The target is a sortase family protein (an LPXTG-site transpeptidase) from Streptomyces: MSLRHLDRLRPGDRLVLATREATYTYVVDQVLPRTSARDGGVLKPVPRSDVRAGYGYRTAGYYLTLTTCTPAYTSTYRLVVWGKLRSTTPR

The starting binder is a nanobody of 120 residues: EVQLVESGGGLVQAGGSLRLSCAASGFTLSDYNITWYRQAPGKEREWVAAIYSDGSTYYADSVKGRFTISRDNSKNTVYLQMNSLKPEDTAVYYCNVRNGLRPFPFEYYWGQGTQVTVSS

Backbone model:
Amino acid sequence: MSLRHLDRLRPGDRLVLATREATYTYVVDQVLPRTSARDGGVLKPVPRSDVRAGYGYRTAGYYLTLTTCTPAYTSTYRLVVWGKLRSTTPR
Amino acid sequence: EVQLVESGGGLVQAGGSLRLSCAASGFTLSDYNITWYRQAPGKEREWVAAIYSDGSTYYADSVKGRFTISRDNSKNTVYLQMNSLKPEDTAVYYCNVRNGLRPFPFEYYWGQGTQVTVSS
């Protein structure tokens, strides 16, 4: 997956992680277009933004967090994409 | 001409059912991934259900077990069967075409949607 295209992901998009043992399918559930790079809540096991109200989760689950730094020039912001695990298929 | 038309909305009592249709003309729907979204007044648009060109389906947690997405290729139409409807399902529903087997050239196209209103 190219991090250069993280900004093109939308809720409902499928993300497939194939390993030797299994294929994991996540579906993008929330996109937080911009938050502080110091917003540590977005990376927690139950992710929830400390900065942007209404973004994140309150229940335990299997989350995938994808983030990209703001394009170099400020490095004060990040884009966050959260996916939820939808299936695991053994290989 | 490329068209994508949502229909099947209406007023229904809580616990009831509706089937929404997303009919396409000018292109073959089965080449693409289709996602239903919904937007209630004053809220952000949220995803509901998706069907992929390979036939896989996915649902948001809020609708899983109640809604079923399907496709009829002979009619070039995607359906959203909505059962056990709740007042919280009240929204305008939109279908949106996403890249699938091929890039979709109209990736920001949104139709007018179809209104679903669930009374308590």

The site consists mostly of target strands bearing Gly12, Asp13, Arg14, Thr25, Val27, Asp29, Lys84 and Arg86, together with helical Arg8 and the loop from Leu9 to Pro11. The nanobody, numbered sequentially along its chain, meets it with CDR2, CDR3 and framework residues. Every structure and binding outcome here is a prediction from modelled complexes, not a measurement. Each design is made from, and compared with, the best so far, called the incumbent.

The first design carries Y52N and D54N in CDR2, and is predicted to bind far worse. In the incumbent, Tyr52 hydrogen-bonds to the backbone of the target's Gly12 and Arg14 and lies against Arg14, while Asp54 forms a salt bridge with that arginine. The asparagines offer neither a ring nor a charge, which may be why the model cannot place this binder reliably.

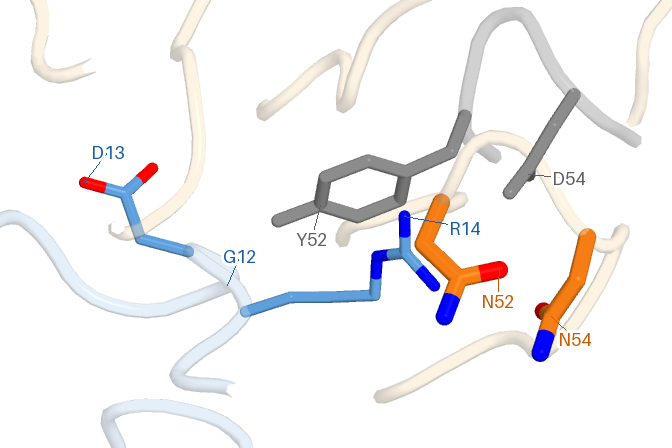
Y52N and D54N near the target's Gly12, Asp13 and Arg14, with old side chains gray, new ones orange and target residues blue. Throughout, dashed lines are the polar contacts of just the one model drawn; the text follows the consensus of the predictions, so the two can differ.

With Y52E, S56Y and Y108D, the modelled interface deteriorates sharply. Glutamate could in principle pair with the target's Arg14, but it lacks the flat face of Tyr52. The binder also gives up Ser56, which hydrogen-bonds to Arg14, and CDR3's Tyr108, which only grazes the target's Arg10. No dependable pose emerges to show which change matters.

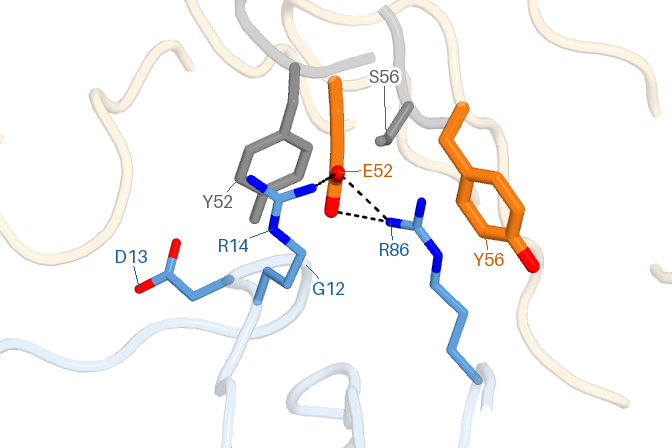
Y52E and S56Y with the target's Gly12, Asp13, Arg14 and Arg86.

Combining Y52W, D54S and Y108F has a strongly negative predicted effect. Tryptophan keeps position 52 aromatic, but it is bulkier and has no hydroxyl, and serine cannot replace the charge that Asp54 presents to the target's Arg14. Either could account for the uncertain placement, and Y108F cannot be judged separately.

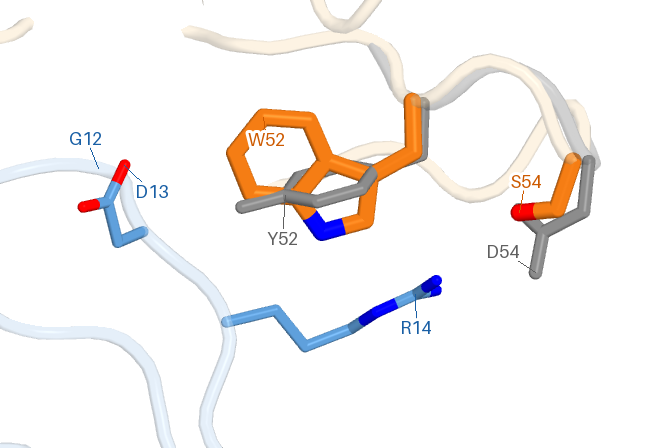
Y52W and D54S, laid onto the incumbent's pose, beside the target's Gly12, Asp13 and Arg14.

The CDR3 mutations R102A, P103L and P105G give a design that scores far below the incumbent. None of the original residues holds a steady contact, and of the new ones only Leu103 brushes the target, at Arg8. The contacts do not explain the drop. Prolines restrict the backbone and glycine frees it, so a looser loop is one possible cause.

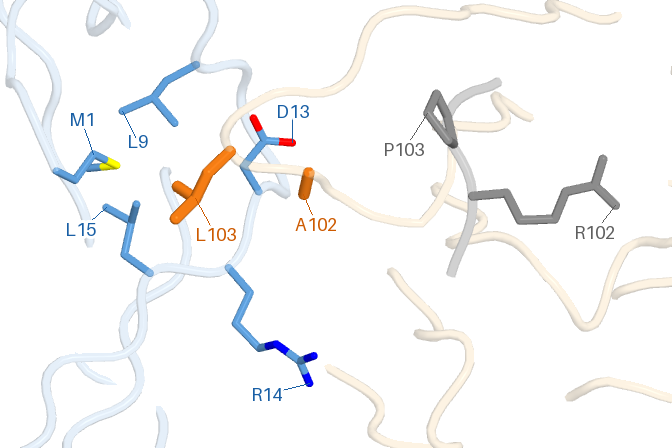
P103L and R102A, with the old binder laid onto the new pose, near the target's Met1, Leu9, Asp13, Arg14 and Leu15.

With Y59D, L101M and P103A, the modelled interface improves, and this design becomes the incumbent. Position 59 in CDR2 hydrogen-bonds to the target's Arg86 through its own backbone both before and after, and CDR3 positions 101 and 103 still make no lasting contact. An acid may suit the positive surroundings of Arg86, but these contacts do not reveal the source of the gain. All three mutations are carried forward.

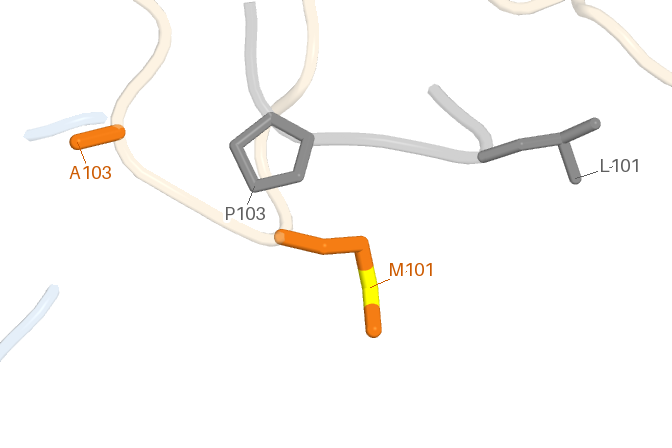
L101M and P103A, with the old binder laid onto the new pose and no target residue close enough to draw.

Adding T35D and R98Q is predicted to make binding much worse, and the pose becomes uncertain. Arg98 in CDR3 hydrogen-bonds to the backbone of the target's Arg8, rests against Arg10 despite their like charges, and forms a salt bridge with Asp13. The shorter, neutral glutamine cannot keep that bridge. In CDR1, Thr35 lightly touches the target's Pro11 and Gly12, which offer an aspartate no countercharge.

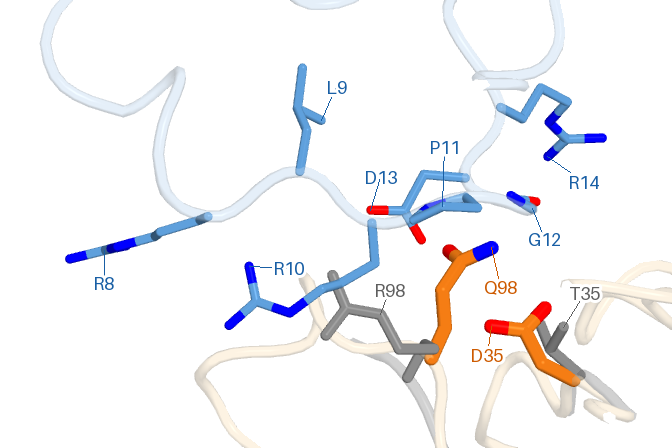
R98Q and T35D, laid onto the incumbent's pose, along the target's stretch from Arg8 to Arg14.

The pair D54Y and Y58I scores well below the incumbent, by a wide margin. Tyr58 in CDR2 spreads across the target's Arg14, Thr25, Val27 and Arg86 and hydrogen-bonds to Arg14. Isoleucine is hydrophobic, but probably cannot cover the same area. With the Asp54 salt bridge also removed, the binder finds no convincing position.

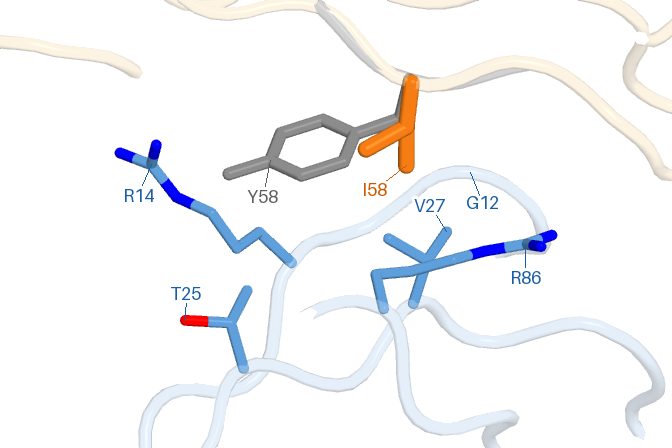
Y58I, laid onto the incumbent's pose, among the target's Gly12, Arg14, Thr25, Val27 and Arg86.

For D59E with Y108E, the predicted effect is negative. Glu59 keeps the backbone hydrogen bond to the target's Arg86, and Glu108 turns a glancing contact with Arg10 into a salt bridge. The binder's Met101 gains a backbone hydrogen bond to the target's Arg8 and Phe106 settles against it, while Tyr58 loses its hydrogen bond to Arg14. The contacts offer no clear reason for the decline, a reminder that new interactions need not improve the whole.

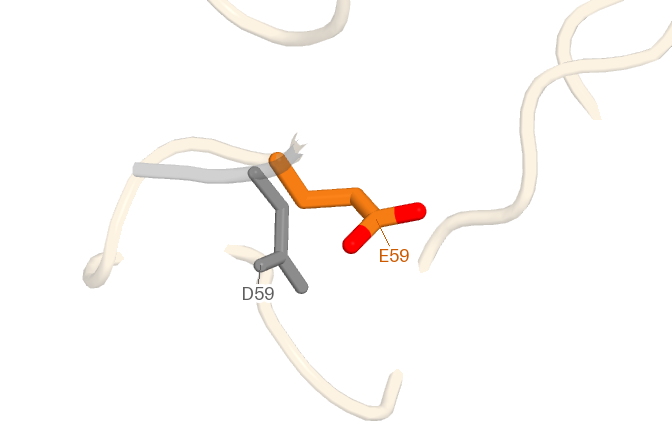
D59E, with no target residue near enough to be drawn.

A design with D54L, R98N and Y108I is predicted to bind far worse. It removes the charges that pair with the target's adjacent Arg14 and Asp13, supplied by Asp54 and Arg98 respectively. That double loss plausibly explains why no reliable complex forms, and it obscures any effect of isoleucine near Arg10.

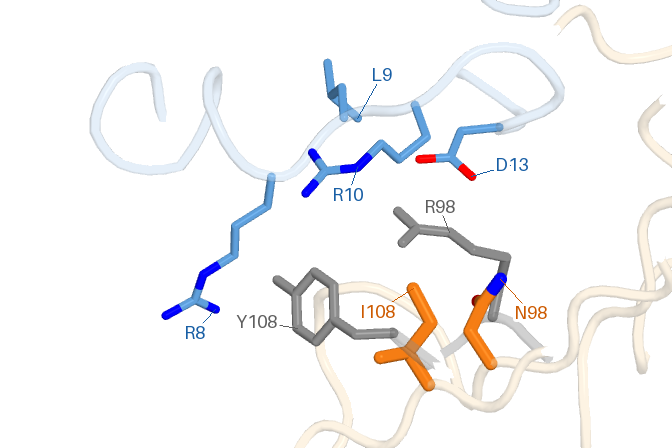
R98N and Y108I, laid onto the incumbent's pose, with the target's Arg8, Leu9, Arg10 and Asp13.

Under T35N and D54E, the modelled interface deteriorates. Glu54 preserves the salt bridge to the target's Arg14, which may be why this design holds a pose. Asn35 skims Gly12 but no longer Pro11, and the binder's framework Trp47 loses its hydrogen bond to the target's Asp29. The longer acid or the more polar residue at 35 could be the poorer fit.

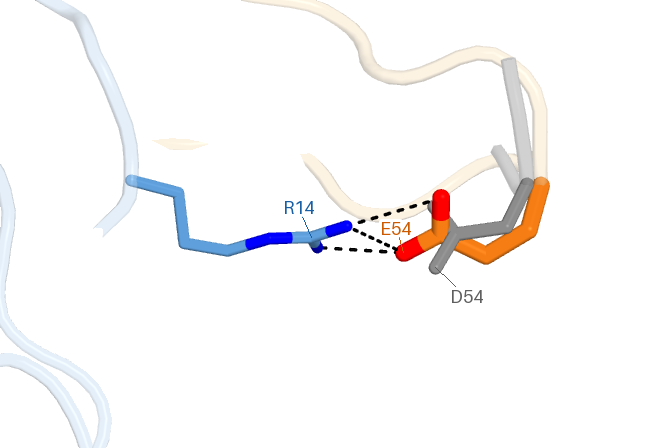
D54E beside the target's Arg14.

Together, Y52Q, Y58W and R98Q score far below the incumbent, and the binder docks differently. Gln52 leaves the target's Gly12 and Arg14 to hydrogen-bond with Lys84 and the Leu85 backbone. Trp58 rests on Val27 and Arg86 but loses Arg14 and Thr25. Gln98 abandons Arg8, Arg10 and Asp13, lying on Leu85 and making backbone-mediated hydrogen bonds with the target's Tyr62 and Arg86. The original side chains seem to help set the binder's orientation.

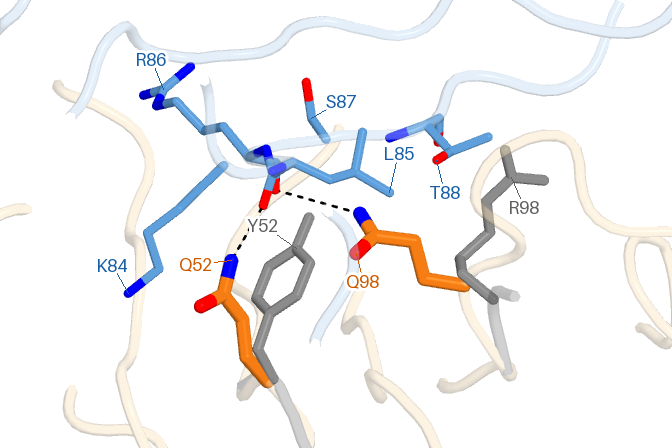
R98Q and Y52Q, with the old binder laid onto the new pose, near the target's stretch from Lys84 to Thr88.

Introducing tryptophans through T35W and D54W has a large negative predicted effect, with no trustworthy pose. Trp54 cannot form the salt bridge with the target's Arg14. Trp35 may also be too large for the space beside Pro11 and Gly12, where the binder's Tyr37 and Trp47 already make contact.

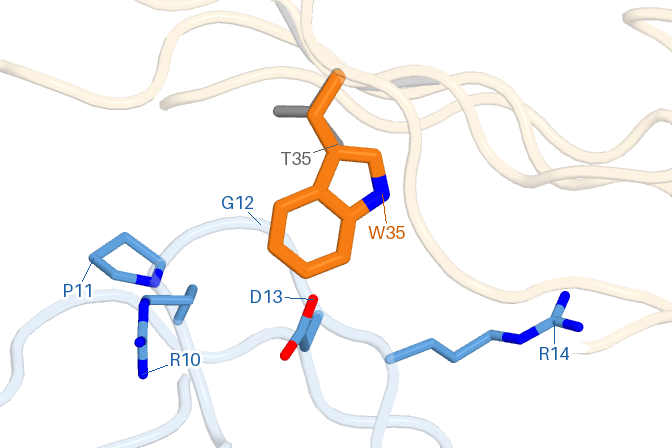
T35W, laid onto the incumbent's pose, by the target's stretch from Arg10 to Arg14.

With S56K, Y58L and R98N, predicted binding is again much worse. Ser56 only just reaches the target's Arg14 in this incumbent, and lysine would bring a like charge toward it. The broad ring of Tyr58 and the salt bridge from Arg98 to the target's Asp13 go as well, so the unsettled pose has several possible causes.

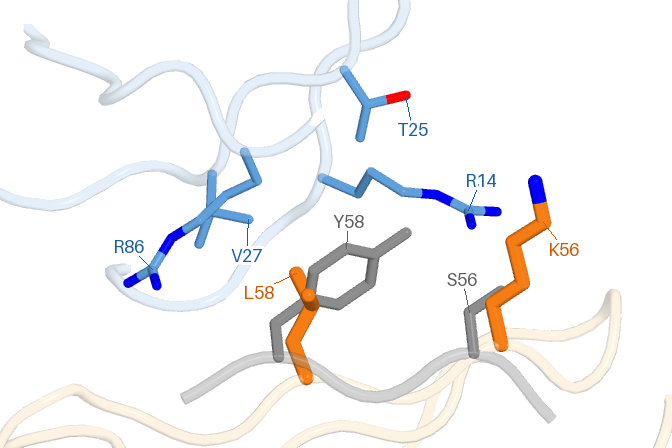
Y58L and S56K with the target's Arg14, Thr25, Val27 and Arg86.

The modelled interface deteriorates severely with D54N, S56T and Y58R, and the binder's placement is unclear. Threonine is a modest change from serine, but Asn54 drops a negative charge and Arg58 adds a positive one where tyrosine lay against the target's Arg14 and Arg86. Repulsion is a reasonable inference.

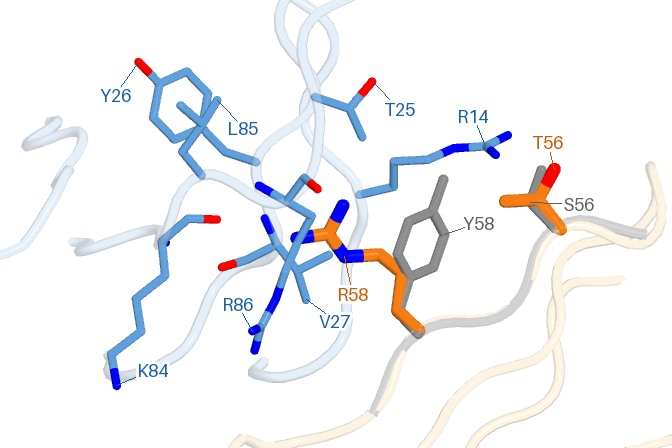
Y58R and S56T, laid onto the incumbent's pose, near target residues including Arg14, Thr25, Val27 and Arg86.

The combination T35F, D54K and Y108R scores far below the incumbent. Lys54 reverses the charge facing the target's Arg14, Arg108 adds a positive charge near Arg10, and Phe35 may crowd Pro11 and Gly12. Without a credible pose, these explanations remain tentative.

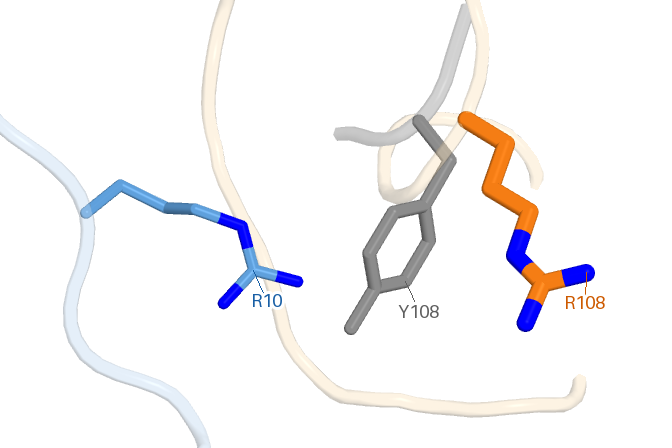
Y108R, laid onto the incumbent's pose, next to the target's Arg10.

With T35I and S56D, the predicted effect is positive, and this design replaces the incumbent. Ile35 sits against the target's Gly12, which threonine barely reached; a branched hydrocarbon plausibly suits the surface that glycine leaves open. Asp56 turns a faint contact with Arg14 into a salt bridge alongside that of Asp54. The gain comes despite lost hydrogen bonds from Trp47 to Asp29, Tyr52 to the Arg14 backbone and Tyr58 to Arg14. Neither mutation is tested alone, so the credit belongs to the pair.

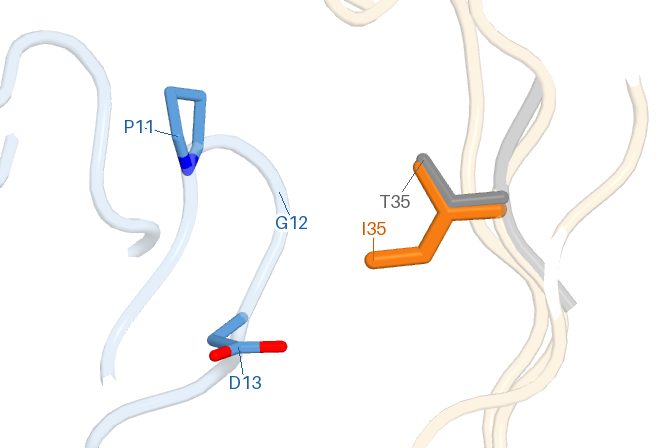
T35I beside the target's Pro11, Gly12 and Asp13.

The best design overall carries T35I, S56D, Y59D, L101M and P103A: EVQLVESGGGLVQAGGSLRLSCAASGFTLSDYNIIWYRQAPGKEREWVAAIYSDGDTYDADSVKGRFTISRDNSKNTVYLQMNSLKPEDTAVYYCNVRNGMRAFPFEYYWGQGTQVTVSS

It is predicted to bind better than the starting nanobody, with moderate confidence in the modelled interface.

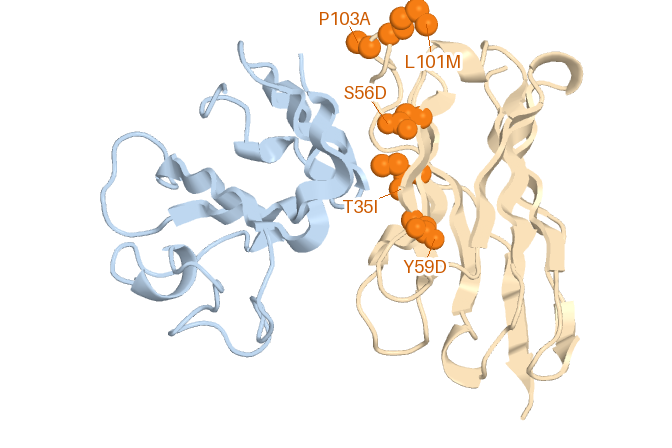
The whole final complex, with the target pale blue, the binder pale orange and side chains that differ from the start as orange spheres.

Against this target, the predictions favor acids and tyrosines around its arginines. The target's Arg14 is held by the binder's Asp54 and Asp56 and by the ring of Tyr52, which also hydrogen-bonds to the Gly12 backbone. Tyr58 covers the target's Thr25, Val27 and Arg86 and hydrogen-bonds to Ser87. Framework Asp61 pairs with Lys84 and Arg86, while position 59 reaches Arg86 through its backbone.

Around the target's Pro11 and Gly12, the favored design uses a medium-sized hydrophobic side chain, Ile35, with Trp47 for packing and Tyr37 for a hydrogen bond to the Pro11 backbone. In CDR3, Asn96 hydrogen-bonds to the target's Arg10, and the long, positive Arg98 links the Arg8 backbone with Asp13.

The predictions disfavor designs that replace Tyr52, Asp54, Tyr58 or Arg98, add positive charge near the target's arginines, put a large ring at 35, or remove both CDR3 prolines. Because the mutations always come in groups, these preferences are inferences from combinations, and each would need testing alone.